# Designing a nanobody against a DUF2750 domain-containing protein from Pseudomonas morbosilactucae

Target sequence: MTAHPQKLHNLLQMAPEARLDYFIRKIADFEVVWALVDAQGHLARGLDRSSVPFWPEEAIATLCACGPWQGFSAQPMVVTDFLARCPGLQVEVFPVPDQPGLRPDMAELVQQIREELAQYE

Starting nanobody, numbered sequentially along the chain: QVQLQESGGGSVQAGGSLTLSCAASGYISSTYNIGWFRQAPGKENEGVAAIHLKFGTTTYADSVKGRFTISRDNAKDTVYLRMNSLKPEDTAIYYCASYKLSLEEPPSYDYWGQGTQVTVSS

The predicted pose of the binder on its target:
């Protein structure tokens, strides 16, 4: 399914806090989170290599495969794998080309995602 | 319990084409990727292309973009690598492997095939 160009433009203009809220809702709804990866399966890292960026949708991640992440491709991770593995790592939520994403407290992020997932049971 | 078997390797002149197959026996969860990797003599193992078994999303090394295509036959549990415009630097043993994306580097590559030789002469 092709994302609507105006939707993508609007999402990229959102404030970081709004992008975090959108991220939590969408990955809980679709039960998948999107990363950028190279051909070896290595995840893209932030400039200081202290965080790993994730996006709520394939099309958004693909648009962000630019600059230091040129050549990377969007690949999915099921949300249960993400939750099991992310507490030992700093996630950067939904960065966009002009603006970094939030780096939330990971225990709080995991809890918020689990609470959102429970609404669909 | 999963076995991966590559086939389709061989010798070809530069500019030629080959298609590799990776057949899986046993169960592989749809949350996995199948990737093609290659190793030339004296060089490190390099990722070539990968496909996600559920979503069909693909990844390619820059060196093969536009020349190689990865695809999957869902009915037969086979992953293909169609290689066009082959160059001598594509000469290598090609392996298929299964893995999940990992927040730790490198990913855990759970199952590997035995490899198939591709030789491209100038």
């Amino acid at each position: 399914m092709t994302a609507h160009p105006q939707k993508l433009h609007n999402l990229l203009q959102m404030a970081p806090e709004a992008r975090l809220d959108y991220f939590i809702r969408k990955i809980a709804d679709f039960e998948v989170v999107w990363a950028l990866v190279d051909a070896q399966g290595h995840l893209a890292r932030g400039l200081d290599r202290s965080s790993v960026p994730f996006w709520p949708e394939e099309a958004i991640a693909t648009l962000c495969a630019c600059g230091p992440w040129q050549g990377f491709s969007a690949q999915p991770m099921v949300v249960t794998d993400f939750l099991a593995r992310c507490p030992g790592l700093q996630v950067e939520v939904f960065p966009v080309p002009d603006q970094p994403g939030l780096r939330p407290d990971m225990a709080e992020l995991v809890q918020q995602i689990r609470e959102e997932l429970a609404q669909y049971e | 319990q999963v076995q991966l078997q590559e086939s389709g390797g061989g010798s070809v002149q530069a500019g030629g084409s080959l298609t590799l197959s990776c057949a899986a026996s046993g169960y592989i969860s749809s949350t996995y990727n199948i990737g093609w990797f290659r190793q030339a003599p004296g060089k490190e193992n390099e990722g070539v292309a990968a496909i996600h078994l559920k979503f069909g999303t693909t990844t390619y090394a820059d060196s093969v973009k536009g020349r190689f295509t990865i695809s999957r036959d869902n009915a037969k549990d086979t992953v293909y690598l169609r290689m066009n415009s082959l160059k001598p630097e594509d000469t290598a043993i090609y392996y298929c492997a299964s893995y999940k994306l990992s927040l730790e580097e490198p990913p855990s590559y759970d199952y590997w095939g035995q490899g198939t030789q591709v030789t491209v002469s100038s």

All structures and binding effects here are a prediction model's best estimates, not measurements.

## CDR2 and the hydrophobic tip of CDR3

What does F55Q/T57K do to the binder's CDR2? The mutant is predicted to bind far more weakly. In the starting design, F55 rests against target V32 and P76, while T57 lies on target W34 and hydrogen-bonds to target Q75. The mutant has no reliable pose, but polar glutamine and long, charged lysine are plausibly poor fits for this largely nonpolar patch.

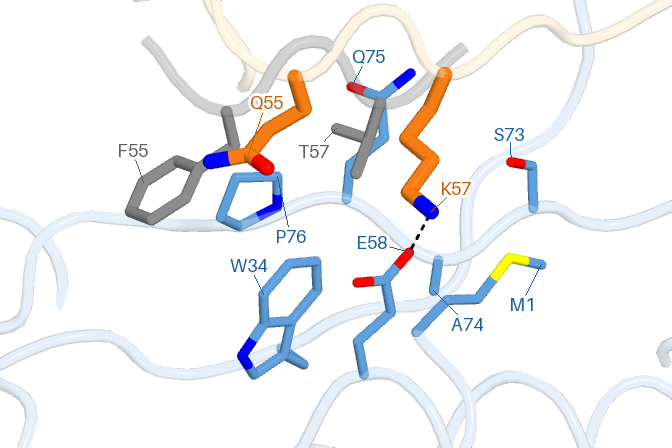
T57K and F55Q near target W34, Q75 and P76, with old side chains gray, new ones orange and target residues blue. These views use one predicted model apiece and draw its polar contacts as dashes; the text counts only contacts that most of the models share.

How does L103Y/Y109E fare in CDR3? Predicted binding is weaker. L103 sits in a pocket formed by target L43, F54, M77, R85, C86 and L89; tyrosine no longer reaches M77 or C86, and its hydroxyl may suit the greasy lining poorly. E109 loses the hydrogen bond from Y109 to the target Q40 backbone. The binder also shifts, breaking the bonds from T57 to target Q75.

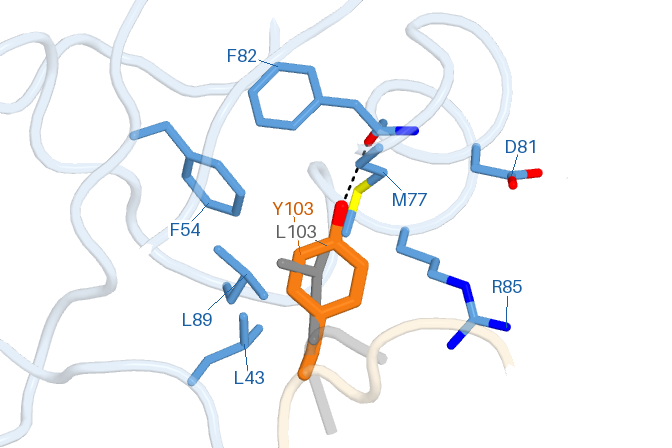
L103Y among target L43, F54, M77, R85 and L89.

What about K100R/L103F/E104D, all in CDR3? This mutant is expected to bind more weakly. F103 keeps the pocket contacts apart from target C86, and position 104 makes no lasting contact before or after. R100 loses the salt bridge between K100 and target D81, a possible cost, though the mutations cannot be separated.

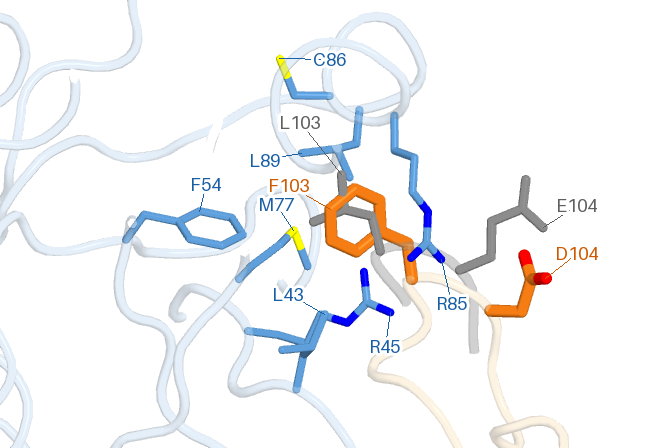
L103F and E104D with target L43, R45, F54, M77 and R85.

What follows from T31V/F55P/L101A? Modelled binding is much weaker, with no dependable pose. Originally, T31 in CDR1 touches target V78, F55 covers target V32 and P76, and L101 in CDR3 nestles against target V37, L43 and Q75. Proline and alanine offer much less nonpolar surface, and proline may also distort CDR2.

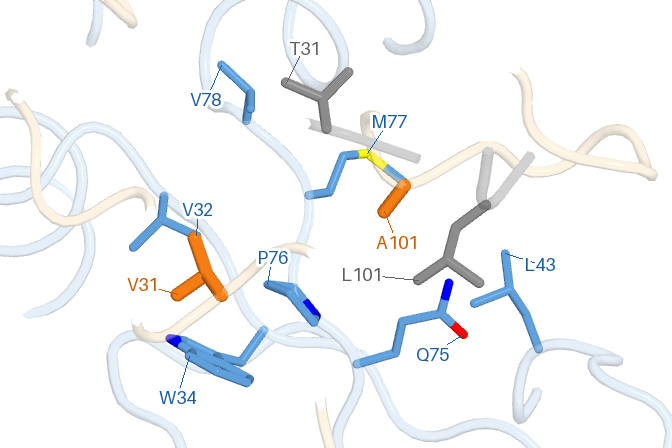
L101A and T31V near target L43, Q75, M77 and V78.

## Polar contacts around the pocket

What happens with T58D/Y109D? The prediction is weaker binding. T58 in CDR2 only grazes target S73 and Q75, and D58 makes no persistent contact. D109 trades the bond to target Q40 for a salt bridge with target R85. But the binder shifts, T57 loses its bonds to target Q75, and K100 ends up near the like-charged target R85. These changes may outweigh the new bridge.

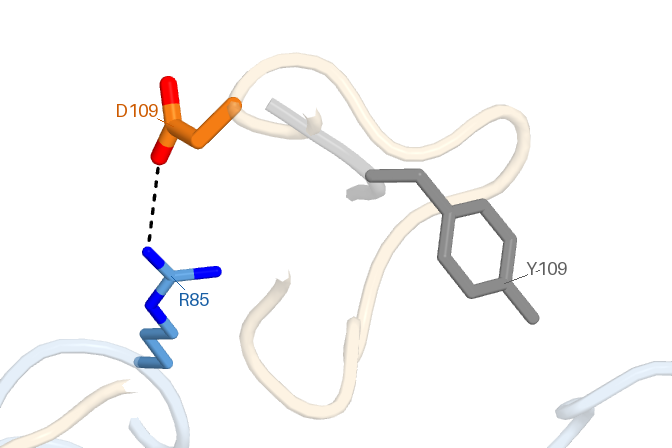
Y109D and target R85, with the old binder laid onto the new pose.

How does the interface respond to N33D/E105M? It is predicted to hold far more weakly. In CDR1, D33 turns a glancing contact with target Q75 into a hydrogen bond, while T57 loses its backbone bond to that residue. In CDR3, neutral M105 cannot replace the salt bridge from E105 to target R45, which suggests that a negative charge is useful here.

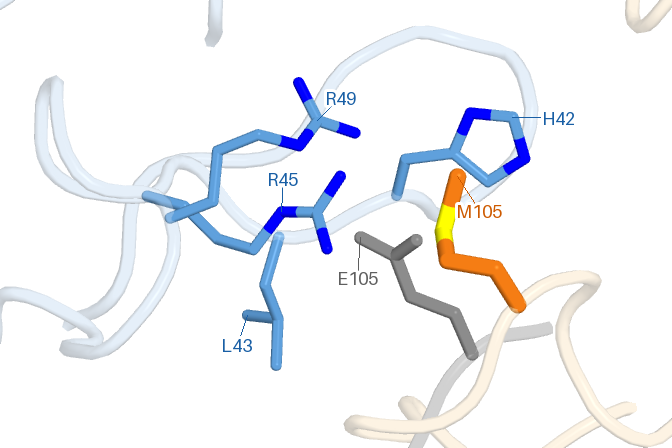
E105M beside target H42, L43, R45 and R49.

Where does T31S/K100R/E104D lead? It leads to weaker computed binding. The smaller S31 lets go of target V78, and D104 only brushes target R45. R100 gives up the bridge to target D81 and lies near target R85, where repulsion is possible. Both T57 and T59 in CDR2 lose their hydrogen bonds to target Q75.

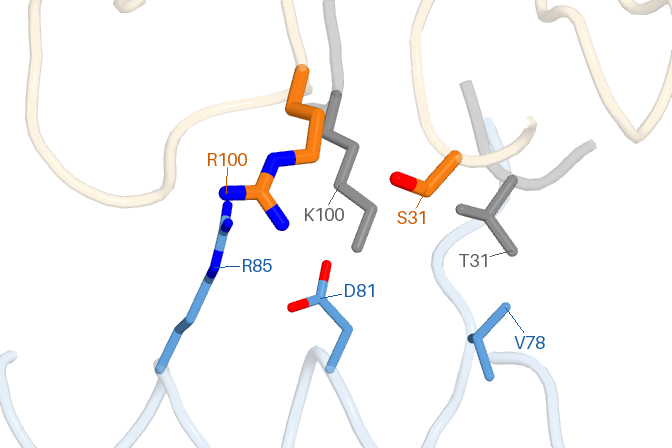
K100R and T31S near target V78, D81 and R85.

What is the effect of F55W/Y99D/L103V? Binding is predicted to be far weaker, and no trustworthy pose emerges. Tryptophan may crowd the spot F55 occupies on target V32 and P76. Aspartate removes the CDR3 ring that lay on target G41, and valine is probably too short to fill the pocket.

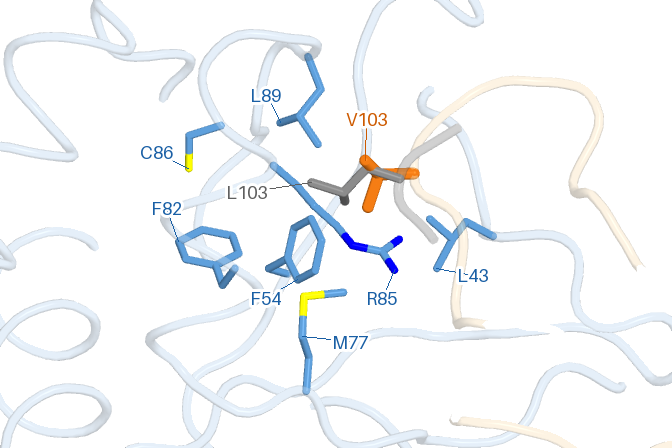
L103V among target L43, F54, M77, R85 and L89.

What does T31D/E104D bring? The mutant is predicted to bind more tightly and becomes the running best, so both mutations carry forward. D31 still touches target V78, although it is close to the like-charged target D81, and D104 just grazes target R85. These contacts do not explain the gain, and E104D has also appeared in weaker mutants.

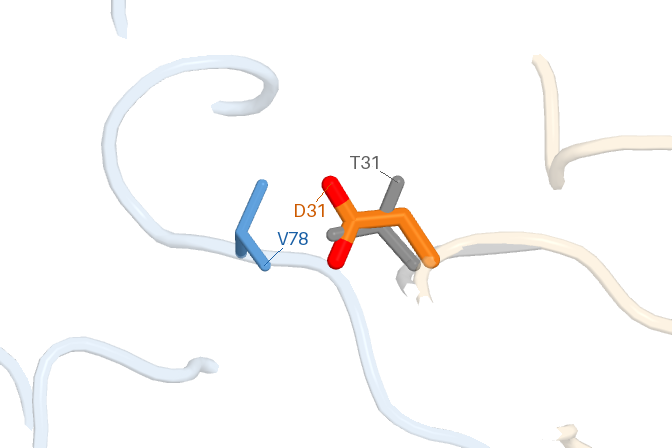
T31D beside target V78.

How does T57D/L103K/E105S compare with this running best? It is expected to bind far more weakly and has no credible pose. Aspartate puts a charge where T57 met target W34 and Q75, and lysine puts one in the oily pocket, where burial would be costly. Serine removes the salt bridges that E105 now makes with target R45 and R49.

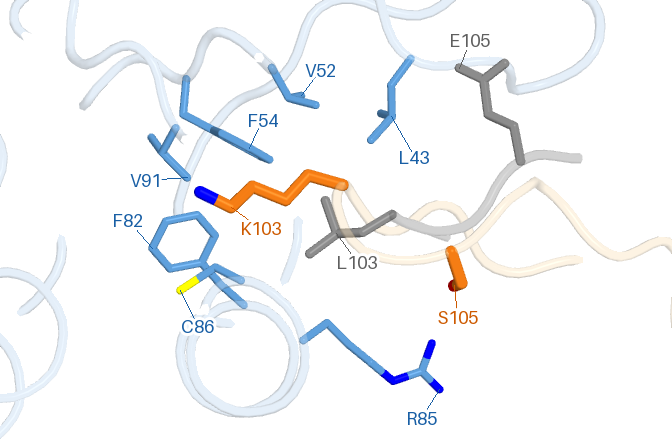
L103K and E105S near target L43, F54, R85 and C86, with the mutant laid onto the earlier design's pose.

## The target's Q40 loop and Q75 strand

What comes of Y99E/L101F? Predicted binding weakens sharply. E99 loses the tyrosine's contact with target G41. L101 lay against target V37, G41 and Q75; F101 leaves G41 and spreads onto target A35, L43 and M77. Meanwhile T57 loses its bonds to target Q75, so the bigger ring may gain its contacts at the expense of CDR2.

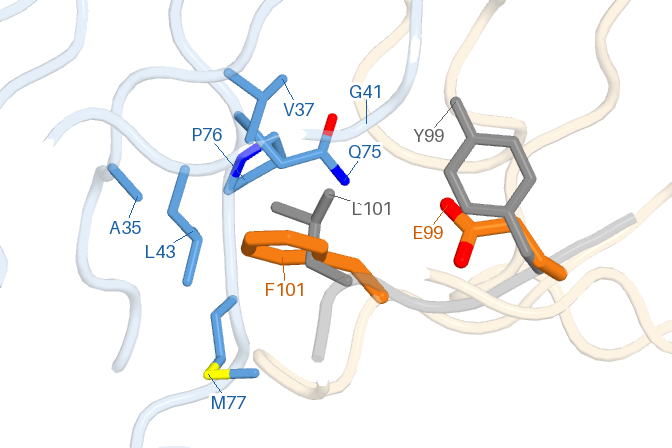
L101F and Y99E with target V37, G41, L43, Q75 and M77.

How do F55L/Y109W play out? The mutant is modelled to bind much more weakly. L55 keeps the contacts with target V32 and P76, but W109, lacking tyrosine's hydroxyl, makes no bond to the target Q40 backbone. T57 also parts from target Q75 as a hydrogen-bond partner. Losing these polar anchors may matter, though leucine could contribute too.

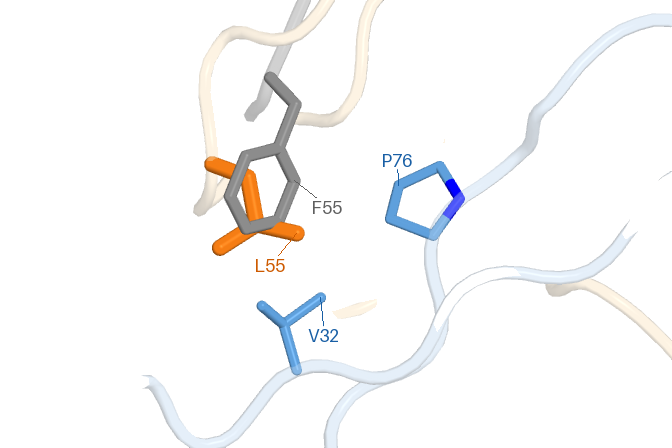
F55L against target V32 and P76.

And T59N/Y109N? Far weaker binding is predicted. N59 still hydrogen-bonds to target Q75 but abandons the threonine's snug fit against target D38, A39 and S73. N109 loses the bond to target Q40, perhaps because it is too short. The binder shifts, and T57 loses its bonds to target Q75.

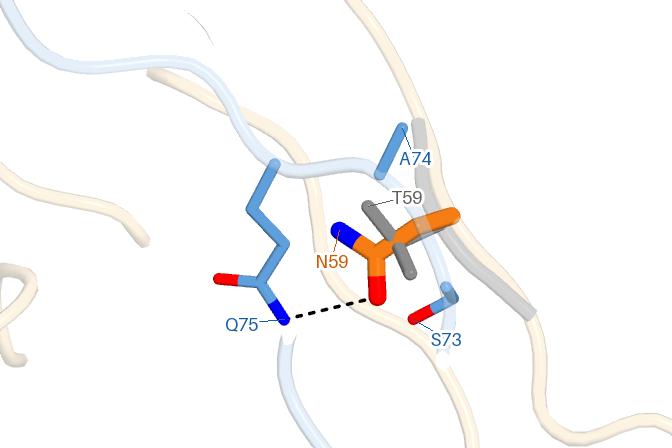
T59N near target S73, A74 and Q75, with the old binder laid onto the new pose.

What does S30D/H52Y/L103F do across the CDRs? It is predicted to bind more tightly, and all three mutations enter the running best. Position 30 stays clear of the target. Y52 extends the histidine's contact with target P76 to Q75, while F103 stays in the pocket without touching target F54 or C86. L101 gains a backbone hydrogen bond to target R85, and F55 and T57 pick up target V78 and P76, respectively. This may offset the hydrogen bonds that T57 and T59 lose to target Q75, but no single mutation can be credited.

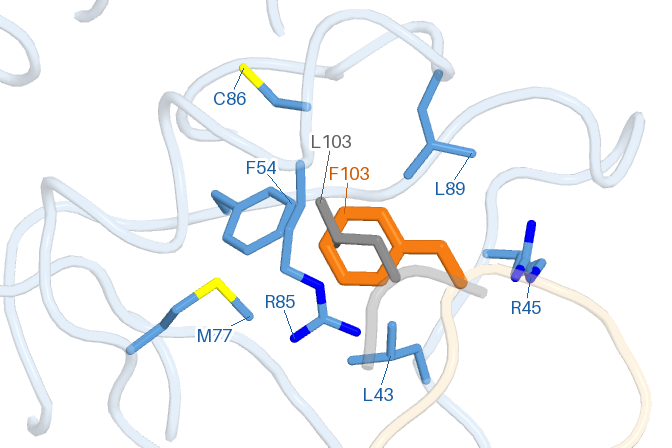
L103F among target L43, R45, M77, R85 and L89.

What results from Y52H/K100R? Computed binding becomes far weaker. H52 keeps target P76 but loses Q75. K100 has no stable contact in the running best; R100 bridges to target D81 but also approaches the positive target R85. The binder shifts, pulling T59 off target D38 and A39 and Y99 off target G41, which may outweigh the bridge.

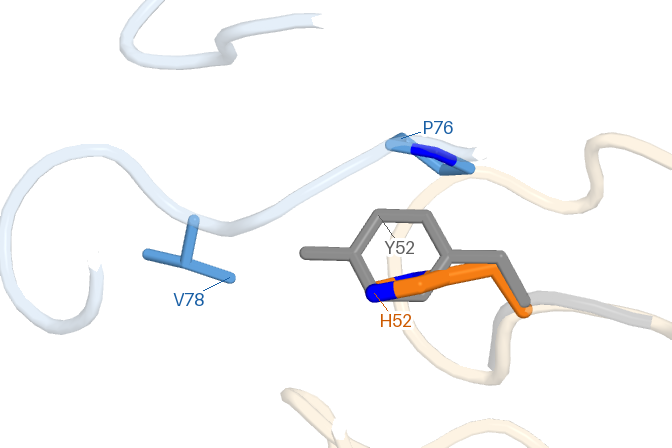
Y52H near target P76 and V78, with the old binder laid onto the new pose.

How does T59F/Y109R perform? The mutant is predicted to bind far more weakly, without a convincing pose. T59 fits against target V37, D38, A39 and S73, where a phenyl ring may lack room. Arginine replaces the tyrosine bonded to target Q40 with a flexible, charged side chain.

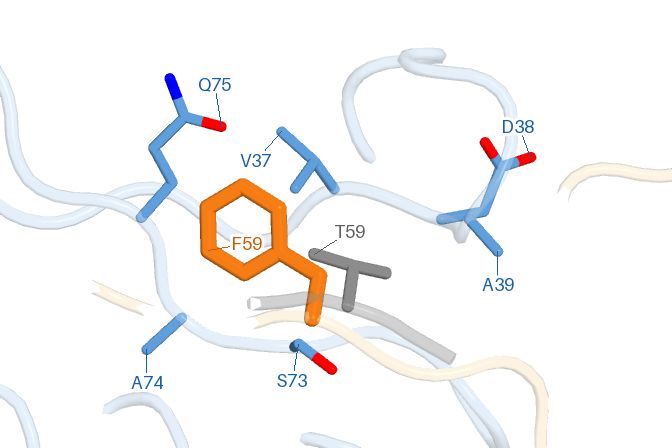
T59F among target V37, D38, A39, S73 and Q75.

What changes with S102G/P107R in CDR3? Expected binding is weaker. Position 102 touches the target only lightly either way. P107 rests on target G41 and H42; R107 keeps G41 and hydrogen-bonds to its backbone, but loses H42. N33 also gains a bond to target Q75. Adding glycine and removing proline may loosen the loop more than these bonds repay.

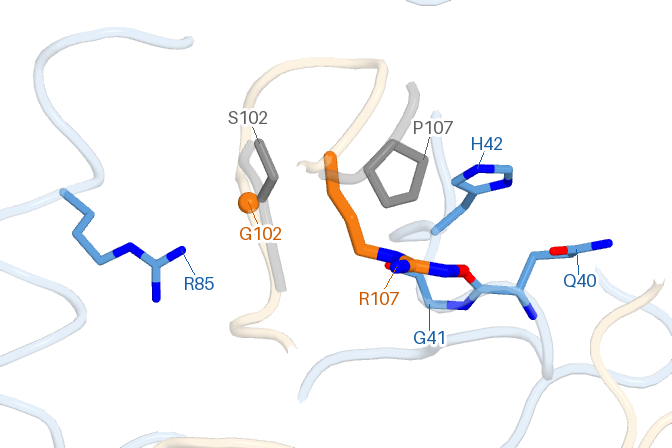
P107R and S102G near target Q40, G41, H42 and R85.

What is the result of N33L/Y52H? This mutant is predicted to bind more tightly and becomes the running best. L33 lies against target Q75, which N33 only skimmed, while H52 withdraws to target P76 alone. T57 and T59 regain their hydrogen bonds to target Q75, although some contacts go, including Y99 with target G41. Since Y52H also featured in a much weaker mutant, its effect may depend on its partners, with leucine perhaps taking over the tyrosine's support of target Q75.

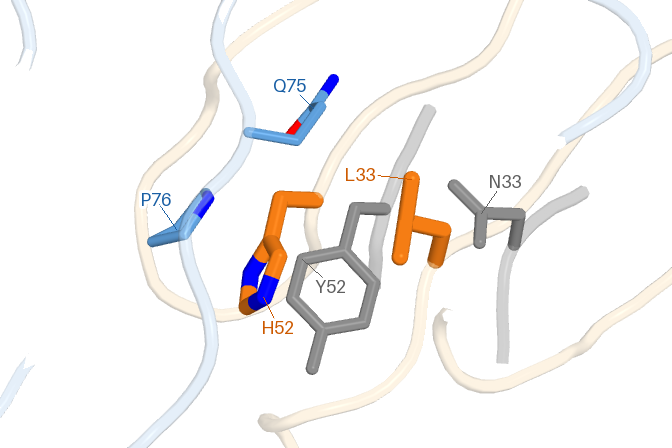
Y52H and N33L beside target Q75 and P76.

## What this target wants from a binder

The best design overall carries S30D/T31D/N33L/L103F/E104D. It has a confidently modelled interface and is predicted to bind far more tightly than the start.

Its sequence: QVQLQESGGGSVQAGGSLTLSCAASGYISDDYLIGWFRQAPGKENEGVAAIHLKFGTTTYADSVKGRFTISRDNAKDTVYLRMNSLKPEDTAIYYCASYKLSFDEPPSYDYWGQGTQVTVSS

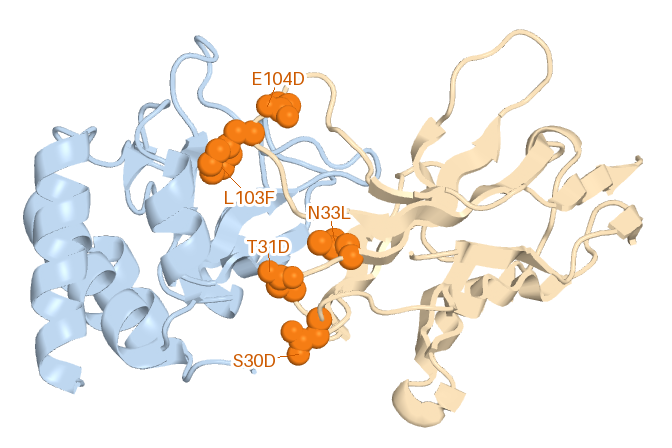
The whole final complex, with the target pale blue, the binder pale orange and side chains that differ from the start as orange spheres.

Every mutant combines several mutations, so preferences at single positions are inferences.

In CDR3, the predictions favor leucine or phenylalanine at 103, filling the pocket of target L43, F54, M77, R85 and L89 while its backbone bonds to target R45. They favor leucine at 101 beside it and glutamate at 105, facing target R45 and R49. Lysine at 100 suits the spot near target D81, where every mutant carrying arginine is predicted to bind more weakly.

Along the target's Q75 strand, they favor compact threonines at binder positions 57 and 59, leucine at 33, histidine or tyrosine at 52 depending on context, and phenylalanine at 55 over target P76. At the target's Q40 loop, they favor binder P107 and the hydrogen bond from Y109, alongside framework contacts from binder F37 and G47. Aspartates at binder positions 30, 31 and 104 come with improved predictions but have no clear contact role.

The predictions argue against charged, polar or undersized side chains in the pocket, extra bulk or charge at binder positions 57 and 59, acids at 99, and replacing E105 or Y109. They also caution against trusting a new salt bridge or hydrogen bond when established contacts are lost with it.